# Side chains at a minibinder interface

The target was a leucine-binding protein domain-containing protein from Pseudomonadota.

Target sequence: MKHLSLLRTMFLSLAVPFAAAIPAAGAEMRIGVAAPLTGPFALLGQQLTDGAHLATTTAPTGEATTPIIIDDKCSAEGGAEAAETFIKAGVRIVTGFLCTEALEAALPLLGEKNIPVVTPAIREAGLIERRAKEPLPVFRLLLPRDREAVAAGDILANLWHDKAFAIIDDGTIRGRELAHAVRTQIEEKGLKPVLTETYRPGLDNQGALVALLRRAGATEVFIGGERDDAAAIAAAAAQLNYPLTIVGDEALRAAPGAVDLAPDTLMIAAPEAETLPAAAPAVAALRAAERPAEGYAVPGYAMLQIAIQAATAAETEKQPVLATLRTKTFDTALGTIRFDESGYRSDNPYRLFRYDGSQFVPAAE

Starting minibinder: MTEEVKELVKKGEKALKEMKKGIRPPKKVLEEYQKVLKRYKKEYGEDSKEYKEAKEEFDKLYKEVKEETAPYREFFLGY

Modelled complex:
Amino acid sequence: MKHLSLLRTMFLSLAVPFAAAIPAAGAEMRIGVAAPLTGPFALLGQQLTDGAHLATTTAPTGEATTPIIIDDKCSAEGGAEAAETFIKAGVRIVTGFLCTEALEAALPLLGEKNIPVVTPAIREAGLIERRAKEPLPVFRLLLPRDREAVAAGDILANLWHDKAFAIIDDGTIRGRELAHAVRTQIEEKGLKPVLTETYRPGLDNQGALVALLRRAGATEVFIGGERDDAAAIAAAAAQLNYPLTIVGDEALRAAPGAVDLAPDTLMIAAPEAETLPAAAPAVAALRAAERPAEGYAVPGYAMLQIAIQAATAAETEKQPVLATLRTKTFDTALGTIRFDESGYRSDNPYRLFRYDGSQFVPAAE
Amino acid sequence: MTEEVKELVKKGEKALKEMKKGIRPPKKVLEEYQKVLKRYKKEYGEDSKEYKEAKEEFDKLYKEVKEETAPYREFFLGY
Repeated sequence: MKHLSLLRTMFLSLAVPFAAAIPAAGAEMRIGVAAPLTGPFALLGQQLTDGAHLATTTAPTGEATTPIIIDDKCSAEGGAEAAETFIKAGVRIVTGFLCTEALEAALPLLGEKNIPVVTPAIREAGLIERRAKEPLPVFRLLLPRDREAVAAGDILANLWHDKAFAIIDDGTIRGRELAHAVRTQIEEKGLKPVLTETYRPGLDNQGALVALLRRAGATEVFIGGERDDAAAIAAAAAQLNYPLTIVGDEALRAAPGAVDLAPDTLMIAAPEAETLPAAAPAVAALRAAERPAEGYAVPGYAMLQIAIQAATAAETEKQPVLATLRTKTFDTALGTIRFDESGYRSDNPYRLFRYDGSQFVPAAE
Repeated sequence: MTEEVKELVKKGEKALKEMKKGIRPPKKVLEEYQKVLKRYKKEYGEDSKEYKEAKEEFDKLYKEVKEETAPYREFFLGY
């Protein structure tokens, strides 16, 4: 009788159903966020972390976790310190980084631990990444300029197959590299500009440039240059009664100068993230929290959605988070995202926009 | 200078102070001001006192924004 009572009591005390119900799932989903939260970029870092925080409030129950947010100081030292902190905290995936120097310092440390990074802001592999013996585990939501140029080449080849066009640049590194990349892509599609020219930027009167375009017979021009230059060229063309269509990149979306762009000026750019249909829940969450839905806020929301989905899938399927980033699709405020073999989003978001006299609106390609 | 331009100058000065705390162009303020310049050019004419005074103050603001943000252009592409 006493022996049976002890055995029944032991079996009843071994009923551990309470502990198994709520577990380990939260601990397995530790997510890091690195951003510049001090110094000249702190406002941008705040946008990124606002978006990331709000993505946790809309995540499915049991998948949400508070991210570990570290100031990377937009520096190599800050990036390395952030990586060390994430490793010690058991972070499974890191998101963020606005500054190449911070990411480049963090990547070797995180890579040794197979901790992947999703960055919304850094287009290009830096020196450390390019020199690595094996690919470092970085995934990018922002495309490199070569992919921008591919989209521009496709769009312009369709628009300009029966037109005489020019390609011009402002003589800056950015403007020359853009114009050269676009020219390369157009020429690979069998088209050739009637003029290529480095123009002098910042002139109030671009009449000499318009006269050069007219002598070459160019009715279309791609500009590797700033919004104000496009505005000045359009004003000069109008003064000379010369029909000219100007196409540029997202530099044409910049803050305007005193002279406006001509109506029907074209821009090849990615849509602003807050305007995407998939961004509507993120925008609503930001506005309810009285935060601006601009800059890095929606990209920050999306990068954390990816991290939550990737970590959840990795746990459910019992595979590394790195493997889920390479093989899965993610539903995000930026749309459905899949990463290619180079770690870039596989879709190309660059589209044609037209200036209606007040704003850029989607245009038919 | 019109009262409308005086208000835009005040908004611009406030935006410059905020920009100096964290590098970011005050794009919305510049867009608002440019819309006013377009209206003044149409309503008063390019050679008018009203347009010239408004443009002079705009050009000062714009120059300072461009100088302060130029080293950080990559962060503000399309901004």

All structures and outcomes here were computed, and none was measured.

## Helices 2 and 3 along the target surface

Trial 1, Q34I in helix 2, was predicted to bind worse than the starting design, which remained the baseline. Gln34 had lain against target Pro256 and Asp260, hydrogen-bonding to Asp260 and the Gly257 backbone. Isoleucine touched Pro256 and Gly257, but its nonpolar side chain could make neither bond, which may explain why the binder settled differently.

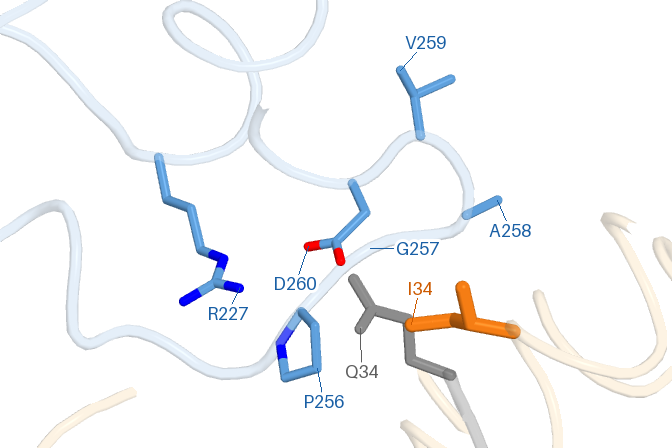
Q34I near target Pro256, Gly257 and Asp260, with the old side chain gray, the new one orange and target residues blue. Throughout, dashed lines are the polar contacts of just the one model drawn; the text follows the consensus of the predictions, so the two can differ.

With K38R/Y72H in trial 2, the modelled interface deteriorated. Arg38 kept the lysine's salt bridge to target Asp260 but lost its packing there and its hydrogen bond to the target Gly357 backbone. Binder Gln34 also lost its bond to Asp260. In helix 3, His72 met target Phe41 as tyrosine had. The contacts suggested a poorer fit for arginine's broad tip, although neither replacement was tested alone.

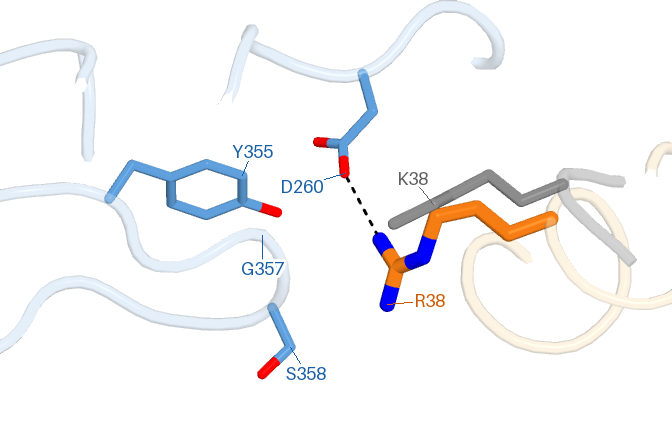
K38R with target Asp260, Tyr355, Gly357 and Ser358.

Trial 3 combined Y62L/F75V in helix 3 and was predicted to bind far worse. Tyr62 had hydrogen-bonded to target Asp228 and rested on Pro256 and Gly257; leucine, shorter and without a hydroxyl, only grazed the latter two. Val75 retained target Phe41 and Leu44 but exchanged Leu98 for Tyr296, and the binder moved. Reduced reach at either position could have contributed.

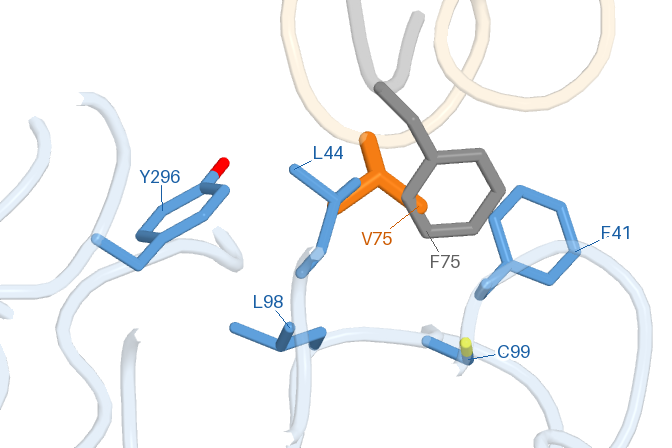
F75V among target Phe41, Leu44, Leu98 and Tyr296.

The modelled interface also deteriorated in trial 4, with E31D in helix 2. Glu31 had leaned on target Pro256, which aspartate scarcely reached. Since the charge was unchanged, glutamate's extra methylene probably supplied useful packing.

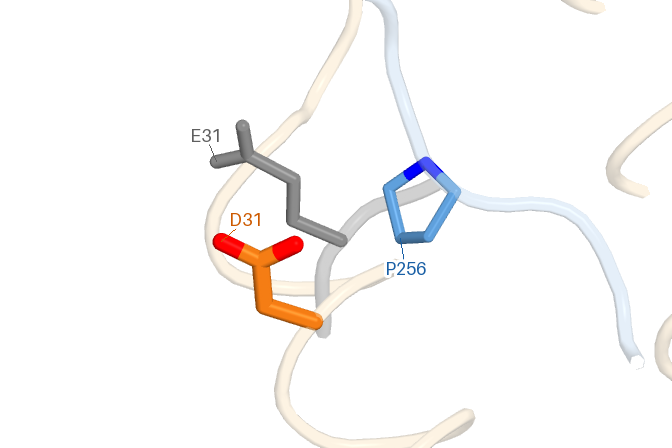
E31D beside target Pro256.

Q34R/L37Y, in trial 5, was predicted to bind worse. Arg34 formed a salt bridge with target Asp260 but gave up Pro256 and the bond to the Gly257 backbone. One turn along helix 2, Tyr37 traded leucine's packing against target Ala258 for a hydrogen bond to its backbone. The binder repositioned, and the new polar contacts apparently did not repay what was lost.

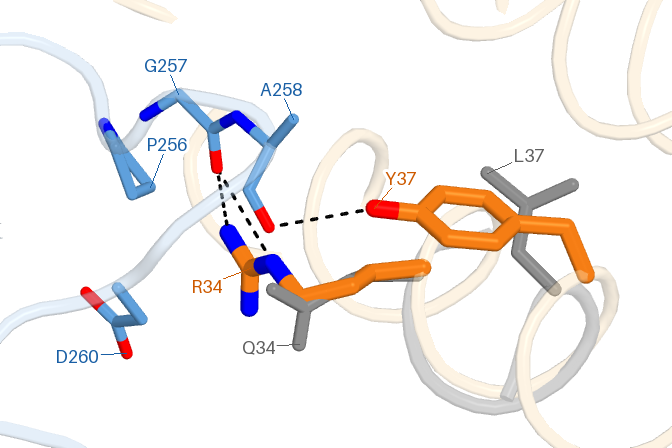
Q34R/L37Y near target Pro256, Gly257, Ala258 and Asp260, with the old binder overlaid on the new pose.

In trial 6, Q34N/Y62N, the modelled interface deteriorated sharply. Of glutamine's contacts, Asn34 kept only a hydrogen bond to target Asp260. Asn62 bonded to the target Pro256 backbone but lost Asp228 and the ring's packing. As the binder shifted, its Lys27 let go of target Arg253 and Ala255. The asparagines may have been too short to bond and pack at once, though their effects were not separated.

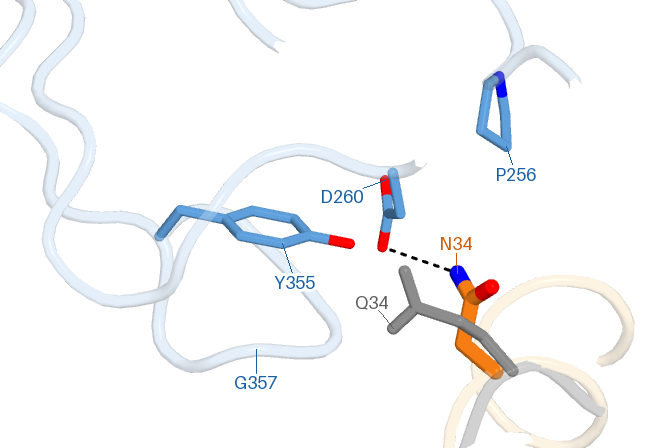
Q34N near target Pro256, Asp260, Tyr355 and Gly357, with the old binder overlaid on the new pose.

Trial 7 introduced K28V/D59W, a pair predicted to bind far worse. Valine removed the salt bridge from Lys28 in helix 2 to target Glu294. In helix 3, Asp59 had only brushed target Ala258, and tryptophan found no lasting partner. Binder Gln34 also lost its bond to target Asp260. These changes did not clearly explain so large a decline.

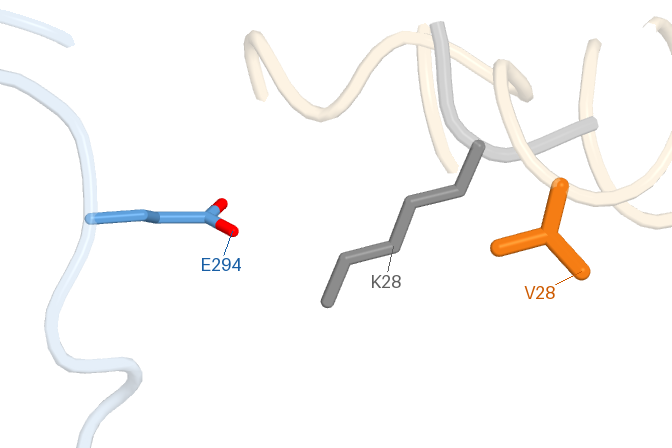
K28V beside target Glu294.

The modelled interface deteriorated greatly with L30H/Y62G in trial 8. His30 in helix 2 pressed against target Pro256 and hydrogen-bonded to Asp260, whereas leucine had only skimmed Ala255 and Pro256. Gly62, however, kept none of the tyrosine's contacts, and the binder changed position. Losing the ring, and placing flexible glycine in a helix, plausibly outweighed anything histidine added.

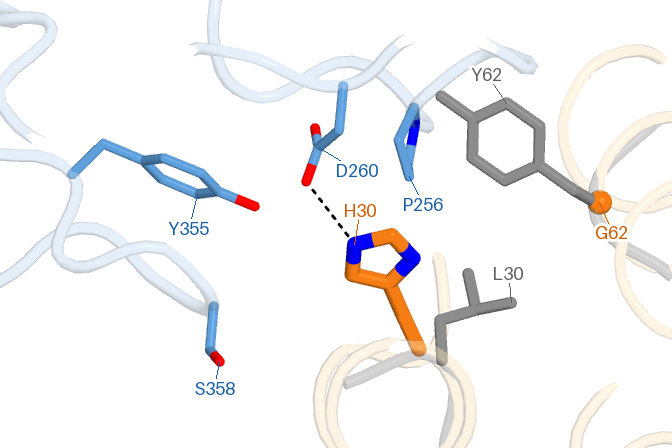
L30H/Y62G near target Pro256, Asp260, Tyr355 and Ser358, with the old binder overlaid on the new pose.

Trial 9, K55P, was predicted to bind far worse. The lysine's contact with target Ala258 vanished, the binder moved, and its Tyr72 left target Phe41. Proline lacks the backbone NH needed for helical hydrogen bonding, so distortion of helix 3 was a likely cause.

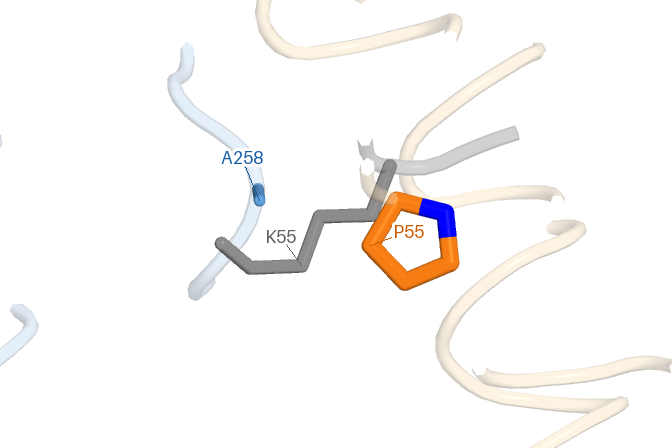
K55P beside target Ala258.

F75M in trial 10 left predicted binding about the same. Methionine preserved the phenylalanine's contacts with target Phe41, Leu44 and Leu98 and added Cys99, suggesting that this patch accepted hydrophobic bulk without an aromatic ring. The starting design was still the baseline.

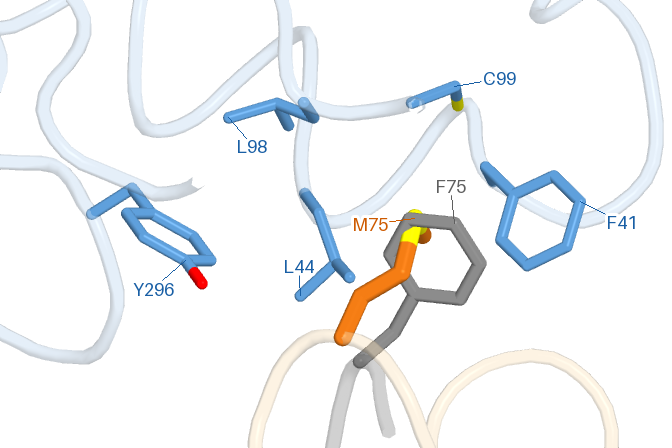
F75M among target Phe41, Leu44, Leu98 and Cys99.

## The loop before helix 2

With K21I in trial 11, the modelled interface improved. Lys21 had made no persistent contact, while isoleucine lightly touched target Leu43 and Pro292. Nearby, binder Ile23 gained packing against target Leu43 and a backbone hydrogen bond to Glu294, and binder Arg24 formed a salt bridge with target Glu272. A nonpolar side chain may have helped the loop settle against this surface. The bridge from binder Lys28 to target Glu294 disappeared, so it seemed dispensable here. K21I entered the baseline.

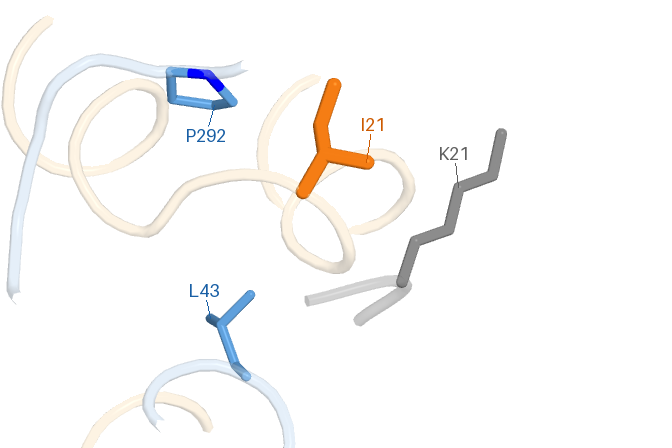
K21I near target Leu43 and Pro292, with the old binder overlaid on the new pose.

## The C-terminal tail and the loop

Trial 12 added Y79F and was predicted to bind far worse than the K21I baseline. The terminal tyrosine had made only glancing contact with target Ala254, Ala255 and Glu294; phenylalanine instead formed a backbone-to-backbone hydrogen bond with Ala255. Despite gains elsewhere, binder Ile23 and Arg24 lost the contacts acquired in trial 11. Those losses may account for the result, but why they followed the removal of a hydroxyl was unclear.

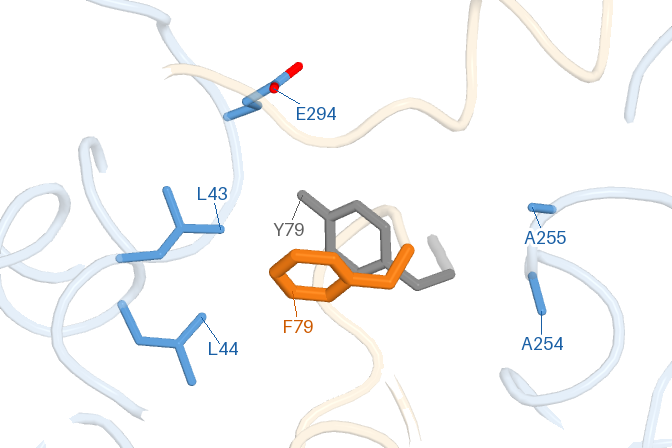
Y79F with target Ala254, Ala255 and Glu294.

G22S/L77P, in trial 13, was predicted to bind better than the K21I baseline and was kept. Gly22 had lain loosely by target Leu43, Pro292 and Glu294, whereas serine rested on Pro292 and hydrogen-bonded to Glu294, which lost its bond to the binder's Arg24 backbone. In the tail, Pro77 met target Arg174, Glu250 and Ala251, while binder Phe76 took over Leu77's contacts with target Gly295 and Tyr296. Serine may have secured the loop and proline may have shaped the tail, but neither could be credited alone.

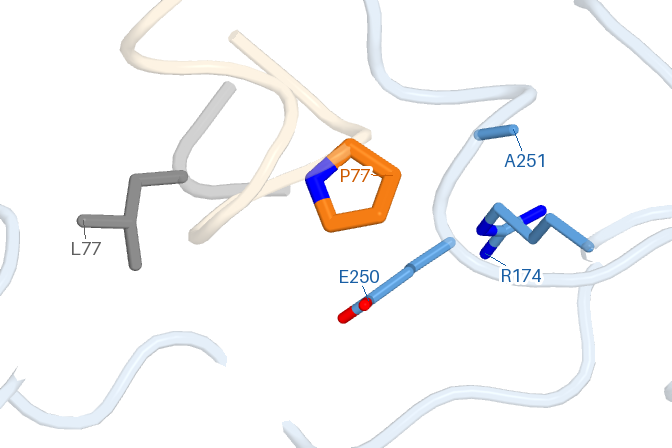
L77P near target Arg174, Glu250 and Ala251, with the old binder overlaid on the new pose.

## The whole interface

The best design carried K21I/G22S/L77P. It was predicted to bind far better than the start, and its interface was modelled with confidence.

Final sequence: MTEEVKELVKKGEKALKEMKISIRPPKKVLEEYQKVLKRYKKEYGEDSKEYKEAKEEFDKLYKEVKEETAPYREFFPGY

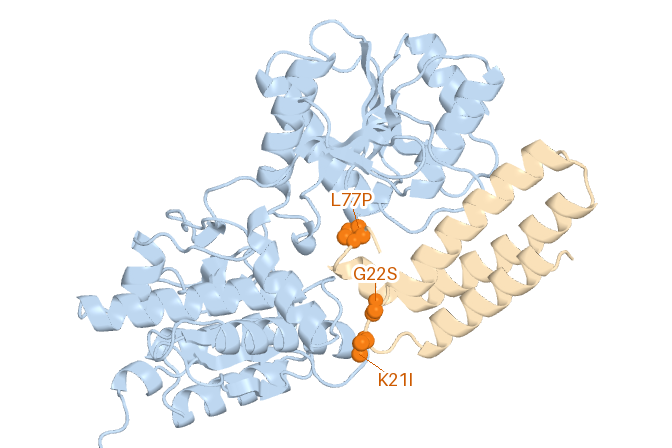
The final complex, with the target pale blue, the binder pale orange and the K21I/G22S/L77P side chains as orange spheres.

The predictions favored binder side chains that could both pack and hydrogen-bond around the target's Pro256 to Asp260 loop: Gln34 toward target Gly257 and Asp260, Lys38 toward Asp260 and Gly357, and Tyr62 toward Asp228. Support for Lys38 and Tyr62 came only from paired replacements. Binder position 31 did better with glutamate's length, and position 75 suited a large hydrophobic residue, phenylalanine or methionine, against target Phe41, Leu44 and Leu98.

In the binder's loops, the models preferred nonpolar Ile21 near target Pro292, small polar Ser22 together with Pro77, and tyrosine at position 79. They argued against proline at position 55 within helix 3, against shrinking Tyr62, and against exchanging Gln34 for a residue that supplied only part of its contacts.